# Reshaping a nanobody against a bacterial PIN domain

The target was a bacterial PIN domain-containing protein, and the sequence used may represent just one domain of it. The site was a largely helical surface with adjoining loops, mixing hydrophobic and charged side chains.

Target sequence: MRLLLDTPVALWTLTDDPRLSREARDLILDPANEICVSAVTLWEIAIKHGLDRQGMGAMPIGAHEAQVLFSATGYALIPITPEQAVIVETLPRIHADPFDRLLVAQGLTEALVLLTHDAVVASYNTRIIRV

Starting nanobody: QWQLVESGGGLVQAGGSLRLSCTASGFTFSTLVVGWYRQTAGNEREWVAFITPDGETYYADSVEGRFTISRDNAKNTVYLQMNSLKPEDTAVYYCAAYERNRRLATITRYWGQGTPVTVSS

Folding the sequences together gives this model.
């Protein structure tokens, strides 16, 4: 399978966070699976890390650091396309998070299986795996 | 037991240069991502530069063009050449190494003890 990690899951792989479930670990460790991280995740990290430097919220890792670490792990870094941005408009209005909605759109257009801990994100379609 | 030892810090005038070294032991050095961080009093550690096992280099915007990171795998050593130093580069500089499982990005970050750098105006 070609797996797309959402932002929390991707960050948990970098820190060996106990919130990374056994199911997520088994899917990621399976050599039959290609692991992908979106430019959307790097963008979300960059925005939230900038807020931390201004004294808001916790994003302890910067986007340049995250990009290097994901790439060095052997994860495929995938770009955002105009098609993906347009398709967001057609998604059900389940929630408002623009990063999550763009990840869902990217999964649809590239036939990726999105891994998420978020039940709301998992409700967008049956190809999304809640981990 | 692993060890990361920094050296080369000191006092330098603005516009000057320093070369920091980080020597690693107890790792498979050729597979590490190695980098430099810096910390000023009362702040979190700020990323400065990384070098990958393949020799690819990455820099924070604040140091790009002035600092150069390099590695010598035969000596298990990473260098940070710091040119055109500014008073705002004053910090304690820490070596960091990242050891991980290739398939699972389980990353263990290891820190050195730090080497102080003071840039006077």
């Amino acid at each position: 399978m070609r797996l797309l990690l959402d932002t929390p899951v991707a960050l948990w792989t970098l820190t060996d966070d106990p919130r990374l479930s056994r199911e997520a670990r088994d899917l990621i460790l399976d050599p039959a699976n290609e692991i992908c991280v979106s430019a959307v995740t790097l963008w979300e990290i960059a925005i939230k890390h900038g807020l931390d430097r201004q004294g808001m919220g916790a994003m302890p890792i910067g986007a340049h650091e995250a990009q290097v670490l994901f790439s060095a792990t052997g994860y495929a870094l995938i770009p955002i396309t105009p098609e993906q941005a347009v398709i967001v408009e057609t998604l059900p209005r389940i929630h408002a998070d623009p990063f999550d909605r763009l990840l869902v759109a990217q999964g649809l257009t590239e036939a990726l299986v999105l891994l998420t801990h978020d039940a709301v994100v998992a409700s967008y379609n049956t190809r999304i795996i809640r981990v | 037991q692993w060890q990361l030892v920094e050296s080369g810090g000191g006092l330098v005038q603005a516009g000057g240069s320093l070369r920091l070294s980080c020597t690693a032991s107890g790792f498979t050095f050729s597979t590490l991502v190695v980098g430099w961080y810096r910390q000023t009093a009362g702040n979190e550690r700020e990323w400065v530069a990384f070098i990958t096992p393949d020799g690819e280099t990455y820099y924070a915007d604040s140091v790009e063009g002035r600092f150069t990171i390099s590695r010598d795998n035969a000596k298990n050593t990473v260098y940070l050449q710091m040119n055109s130093l500014k008073p705002e580069d004053t910090a304690v500089y820490y070596c960091a190494a990242y050891e991980r499982n290739r398939r699972l990005a389980t990353i263990t970050r290891y820190w050195g003890q730090g080497t102080p750098v003071t840039v006077s105006s």

All structures and binding changes came from computer prediction, and none was measured in the lab. Residues are numbered sequentially along each chain, not by an antibody scheme.

At the start, the nanobody's framework and its CDR1 and CDR2 loops met the target helix running from His64 to Thr73. Its CDR3 loop reached from that helix toward target Thr13, Asp16 and Leu29. Each round mutated the best design so far, called the template, and was judged against it.

## CDR3 and its neighbors

Round 1 made R100H, replacing a binder arginine that rested against target Ala72 and Thr73. Computed binding hardly moved, and the template was kept. His100 hydrogen-bonded to the backbone of Ala72, perhaps an even trade for the lost packing.

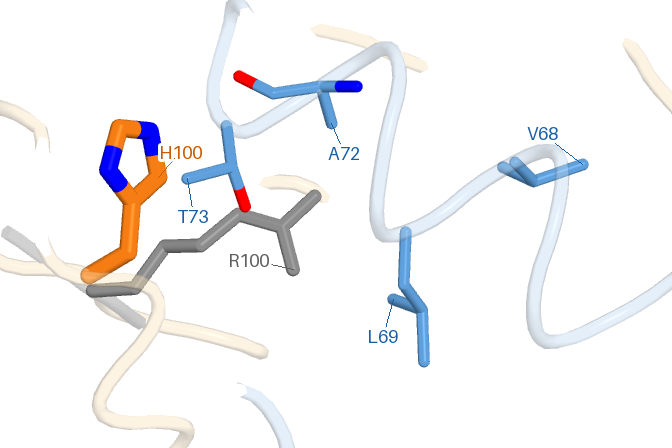
R100H near target Ala72 and Thr73, with the old side chain in gray, the new one in orange and target residues in blue. Dashes in these pictures mark polar contacts in a single prediction; only those that persist from model to model count as bonds in the text.

In round 2, L104R replaced a binder leucine that lay against target Leu29. The result was a large predicted gain, and the variant became the template. Arg104 formed a salt bridge with target Asp16 and a backbone hydrogen bond to target Arg25. Next door, binder Ala105 left target Tyr75 and settled against Arg25, Ile28 and Leu29. The charge pairing and the resettled loop probably outweighed any repulsion between the two arginines.

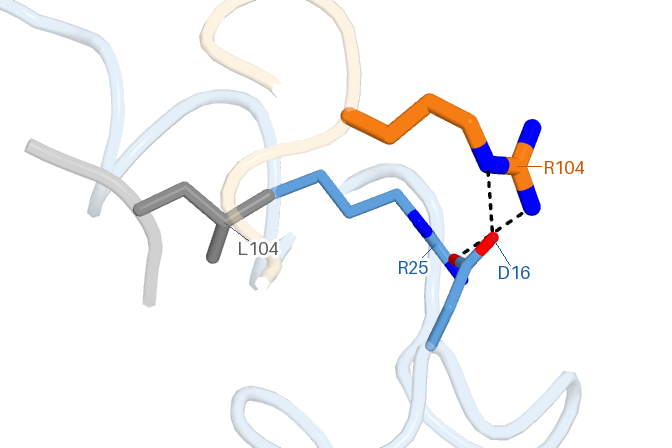
L104R with target Asp16 and Arg25, the old binder laid onto the new pose.

Round 3 tested A105S, adding a hydroxyl to the binder alanine that now touched target Arg25, Ile28 and Leu29. Computed binding went down sharply, so alanine stayed. Ser105 kept the Ile28 and Leu29 contacts, lost Arg25 and made a backbone hydrogen bond to target Tyr75. A hydroxyl is costly to remove from water, and its hydrophobic neighbors likely offered little in return.

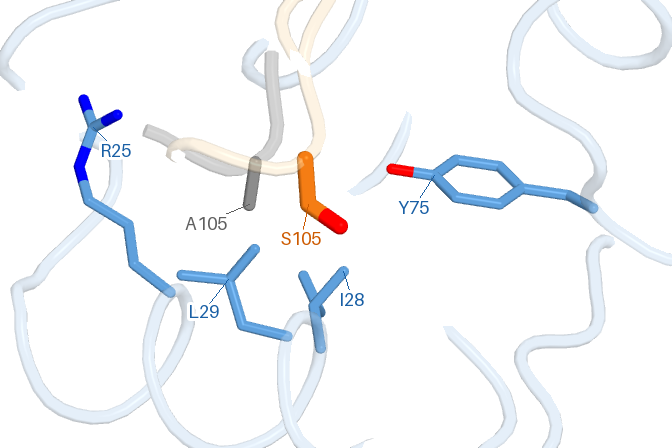
A105S among target Arg25, Ile28, Leu29 and Tyr75.

Round 4 shortened a binder side chain with I107V. Ile107 touched target Leu14 and Thr73 and shared a backbone hydrogen bond with Thr13. The mutation was predicted to be harmless, but it was not adopted. Valine preserved all these contacts, suggesting that the missing carbon had contributed little.

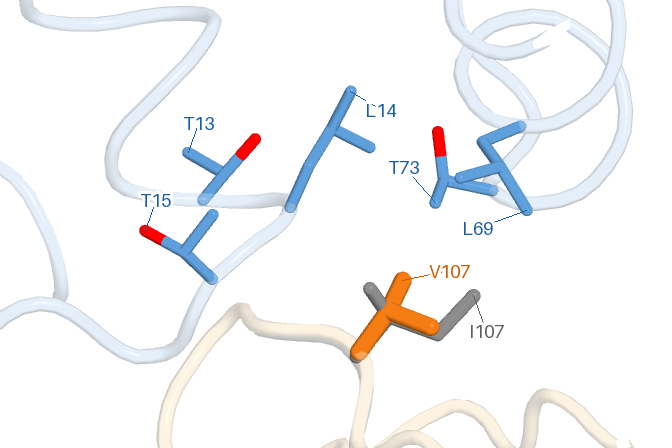
I107V beside target Thr13, Leu14 and Thr73.

Round 5 combined V33W, F50N, R100T and R104Y. In the template, Val33 grazed target Val68 and Ala72, Phe50 covered target Glu65, Val68 and Leu69, Arg100 engaged target Thr73, and Arg104 paired with target Asp16. The variant was far inferior by the score and was discarded. It could not be placed reliably on the target, leaving no new contacts to interpret. Losing both the phenyl ring and the salt bridge was a plausible cause, but no single mutation could be blamed.

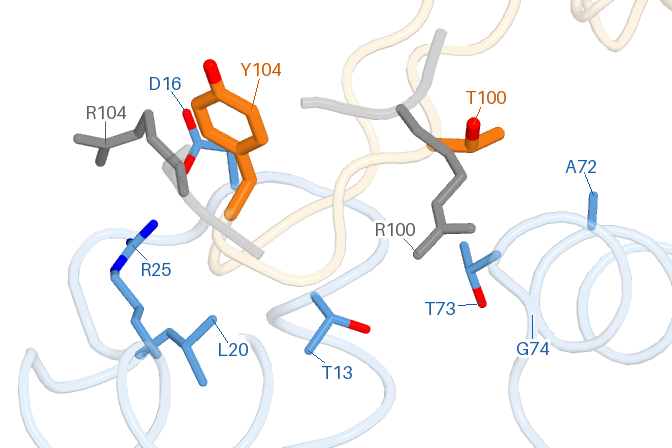
R104Y and R100T laid onto the earlier design's pose, near target Asp16, Arg25 and Thr73.

Round 6 tried I107L, moving the branch point of the binder side chain that sat against target Leu14 and Thr73. Computed binding went up, and Leu107 entered the template. It kept those contacts, reached target Leu69 and Ala72, and made backbone hydrogen bonds with Asp16 as well as Thr13. Contacts at binder positions 104 and 105 also shifted. Isoleucine and valine both branch next to the backbone, so leucine's more distant branch may have fitted this hydrophobic patch better.

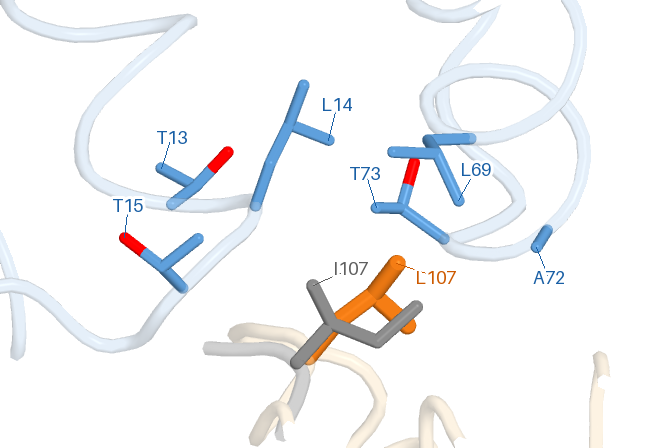
I107L among target Thr13, Leu14, Leu69, Ala72 and Thr73.

## Around the helix bearing target Leu69

Round 7 introduced V33I in CDR1, where the valine only brushed target Leu69 and Ala72. Predicted binding was about the same, and the template did not change. Ile33 sat more firmly on both residues, but other contacts shifted, and binder Leu107 lost Ala72. The gains and losses may have cancelled.

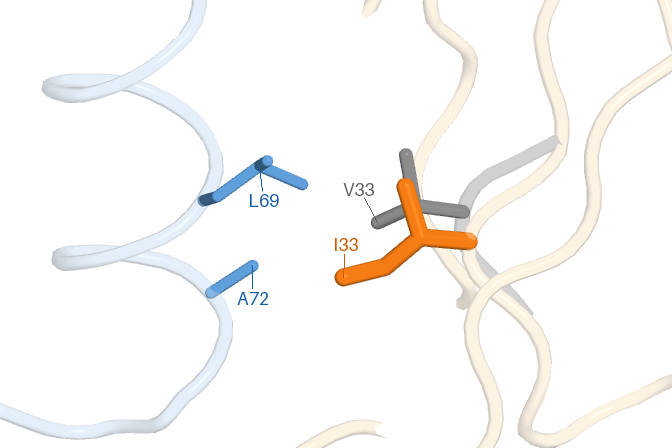
V33I facing target Leu69 and Ala72.

In round 8, Y98E put an acid in place of a CDR3 tyrosine that leaned on target Leu69. This was predicted to destabilize the complex, so tyrosine was retained. Glu98 still touched Leu69, and binder Arg109 even gained a salt bridge with target Glu65. A carboxylate was probably a poorer partner for leucine than an aromatic ring had been.

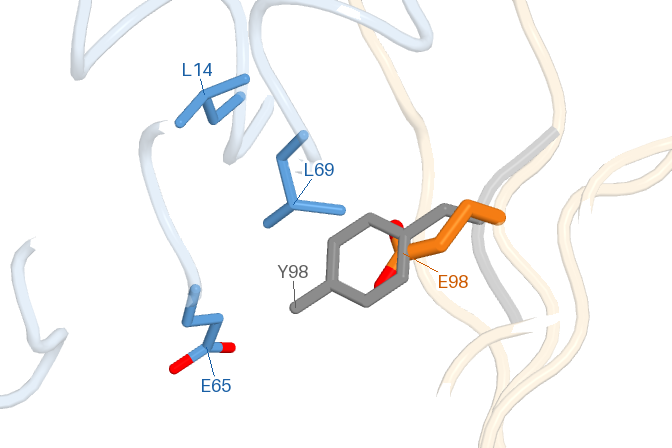
Y98E near target Leu14, Glu65 and Leu69.

Round 9 made R100Y, removing a binder arginine that hydrogen-bonded to the backbone of target Thr73. The variant was superior by the score and became the template. Tyr100 lay against Thr73, while binder Arg104 and Ala105 regained contacts with target Arg25 and a few other CDR3 contacts were lost. Since histidine had made no difference here, the larger tyrosine ring may have supplied a better packing surface.

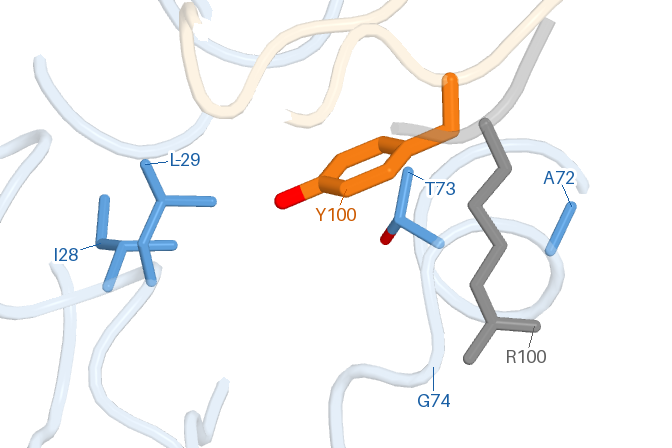
R100Y with target Leu29, Ala72, Thr73 and Gly74.

Round 10 brought together V33G, R103Y, R104E and L107Y. Binder Val33 had light contact with target Leu69 and Ala72, as did binder Arg103 with target Leu29. Arg104 bridged to target Asp16, and Leu107 nestled against target Leu14, Leu69 and Thr73. A large predicted loss followed, and none of the mutations was kept.

Gly33 had no stable contact, and Tyr103 made a backbone hydrogen bond to target Arg22. Glu104 exchanged Asp16 for salt bridges with target Arg22 and Arg25, while Tyr107 hydrogen-bonded to Thr73 but lost Leu69. The new polar contacts apparently did not repay what was removed, although the individual effects could not be separated.

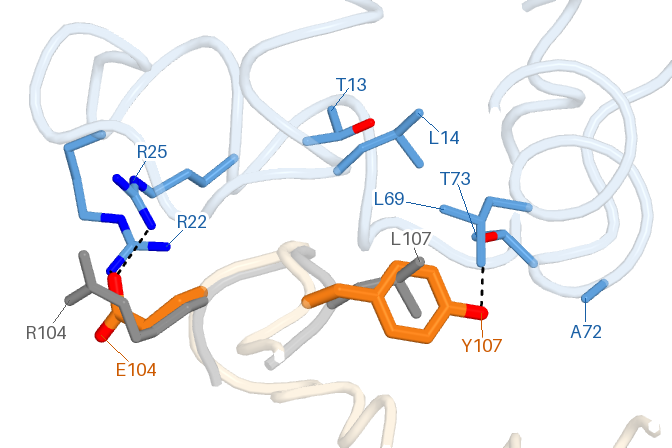
L107Y and R104E with target Leu14, Arg22, Arg25, Leu69 and Thr73.

Round 11 tested V33M at the binder valine that skimmed target Leu69 and Ala72. Computed binding held level, and valine remained. Met33 touched both residues and target Val68 too. As with isoleucine, extra contact here seemed to be worth little by itself.

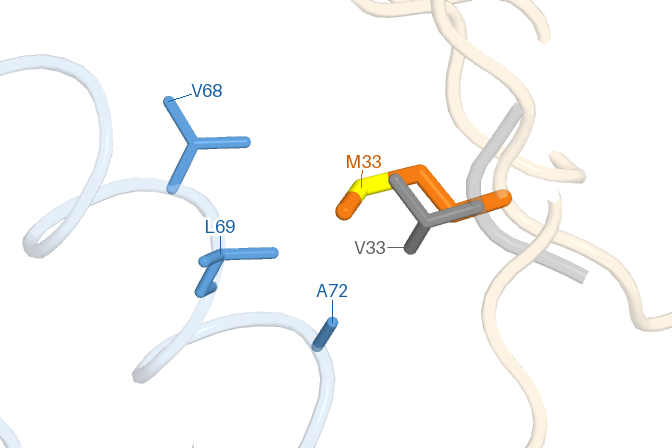
V33M beside target Val68, Leu69 and Ala72.

## Across the CDR2 and CDR3 surfaces

In round 12, R102W replaced a CDR3 arginine that only just reached target Leu29. The mutation was predicted to be neutral and was set aside. Trp102 made the same glancing contact, probably because this position lay too far toward the rim to use a large ring.

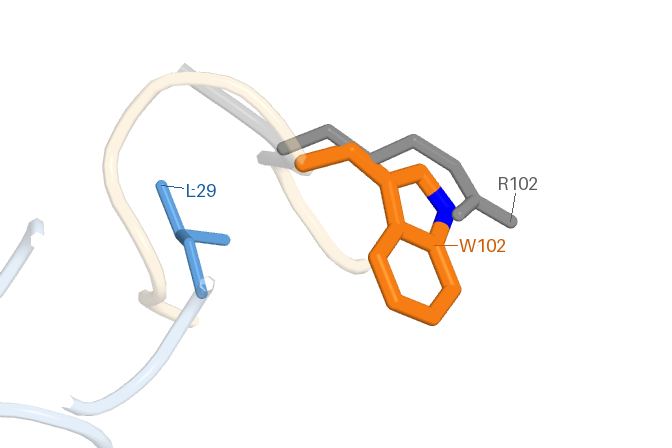
R102W near target Leu29.

Round 13 made F50D in CDR2, where the phenylalanine spanned target Glu65, Val68 and Leu69. It was predicted to be very harmful, and Phe50 stayed. Asp50 touched only Val68. The likely costs were lost hydrophobic coverage and a negative charge placed near Glu65.

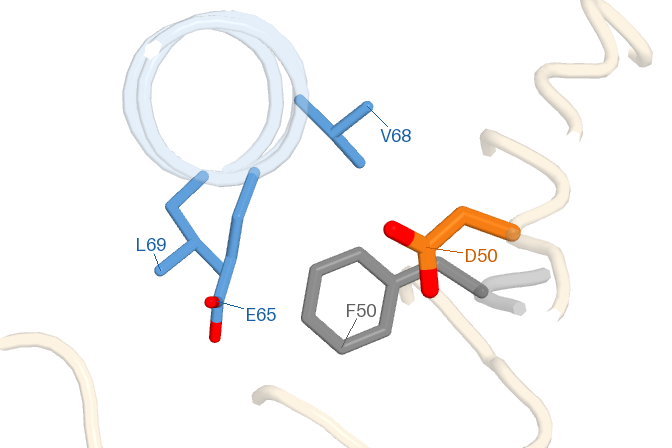
F50D facing target Glu65, Val68 and Leu69.

Round 14 tried R104N at the binder arginine that lay along target Asp16 and Arg25 and formed a salt bridge with the former. Computed binding went down, so the template kept arginine. Asn104 held only the backbone hydrogen bond to Arg25. This supported the inference from round 2 that the position benefited from a long, positive side chain able to reach Asp16.

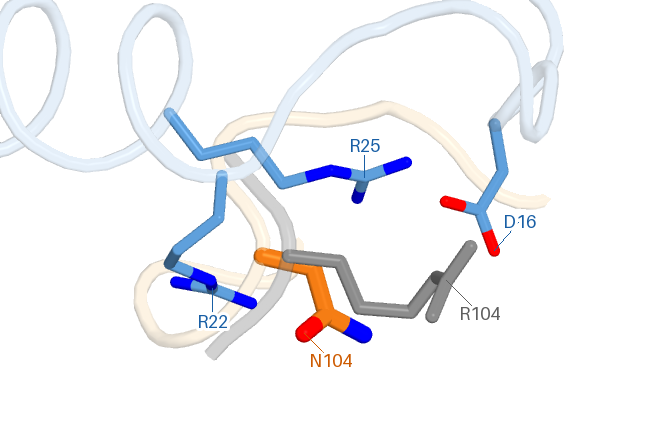
R104N with target Asp16, Arg22 and Arg25.

Round 15 combined V33I, V34L, D54G and R102E. Binder Val33 lightly touched target Leu69 and Ala72, binder Arg102 grazed target Leu29, and binder Val34 and Asp54 had no lasting target contact. The set was predicted to stabilize the complex, and all four mutations joined the template. Ile33 fitted more closely against Leu69 and Ala72, Glu102 still only grazed Leu29, and Leu34 and Gly54 made no consistent contact. These contacts did not explain the gain, especially as V33I alone had been neutral on an earlier template.

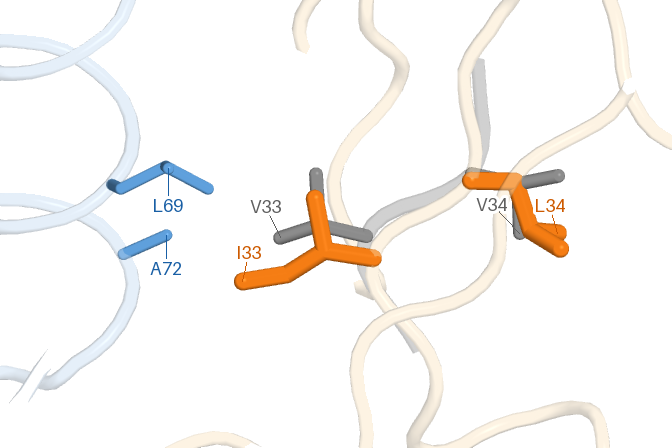
V33I and V34L with target Leu69 and Ala72.

Round 16 introduced T106Q, replacing a binder threonine that touched target Thr13 and hydrogen-bonded to Asp16. Predicted binding was essentially unchanged, and threonine was kept. Gln106 reached target Leu20 and hydrogen-bonded to the backbones of Trp12 and Asp17, while binder Thr108 took over the bond to Asp16. The added bonds may simply have replaced ones to water.

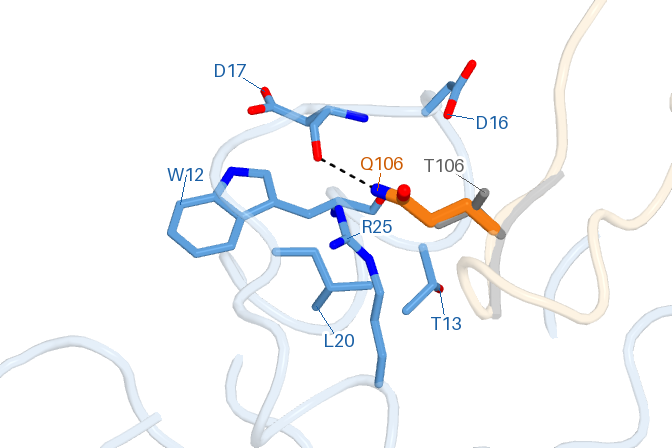
T106Q among target Trp12, Thr13, Asp16, Asp17 and Leu20.

## The interface as a whole

The best design was the template from round 15, carrying V33I, V34L, D54G, R100Y, R102E, L104R and I107L. It was far superior to the starting nanobody by the score, and its interface was predicted with confidence.

Final nanobody: QWQLVESGGGLVQAGGSLRLSCTASGFTFSTLILGWYRQTAGNEREWVAFITPGGETYYADSVEGRFTISRDNAKNTVYLQMNSLKPEDTAVYYCAAYEYNERRATLTRYWGQGTPVTVSS

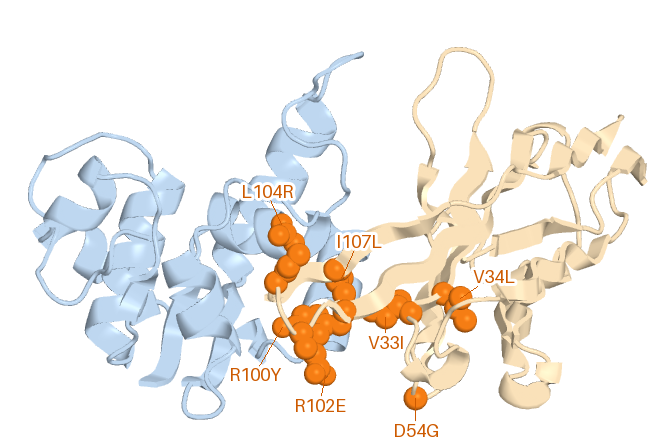
The whole final complex, with the target in pale blue, the binder in pale orange and side chains that differ from the start as orange spheres.

The predictions favored a binder that covered the target's His64 to Thr73 helix with aromatic side chains: Phe50 over Glu65, Val68 and Leu69, Tyr98 on Leu69, and Tyr100 on Thr73. Binder Tyr37, Trp47 and Tyr58 also lined this helix but were never varied. In CDR3, the predictions preferred arginine at 104 to pair with target Asp16, a small nonpolar residue at 105 against target Ile28 and Leu29, and leucine at 107 against target Leu14 and Leu69, with its backbone bonded to Thr13 and Asp16.

Binder positions 33, 102 and 106 accepted larger side chains as single mutations without predicted benefit. The changes to avoid, by these predictions, were acids at 50 or 98, a hydroxyl at 105, and any residue at 104 that gave up the salt bridge to target Asp16.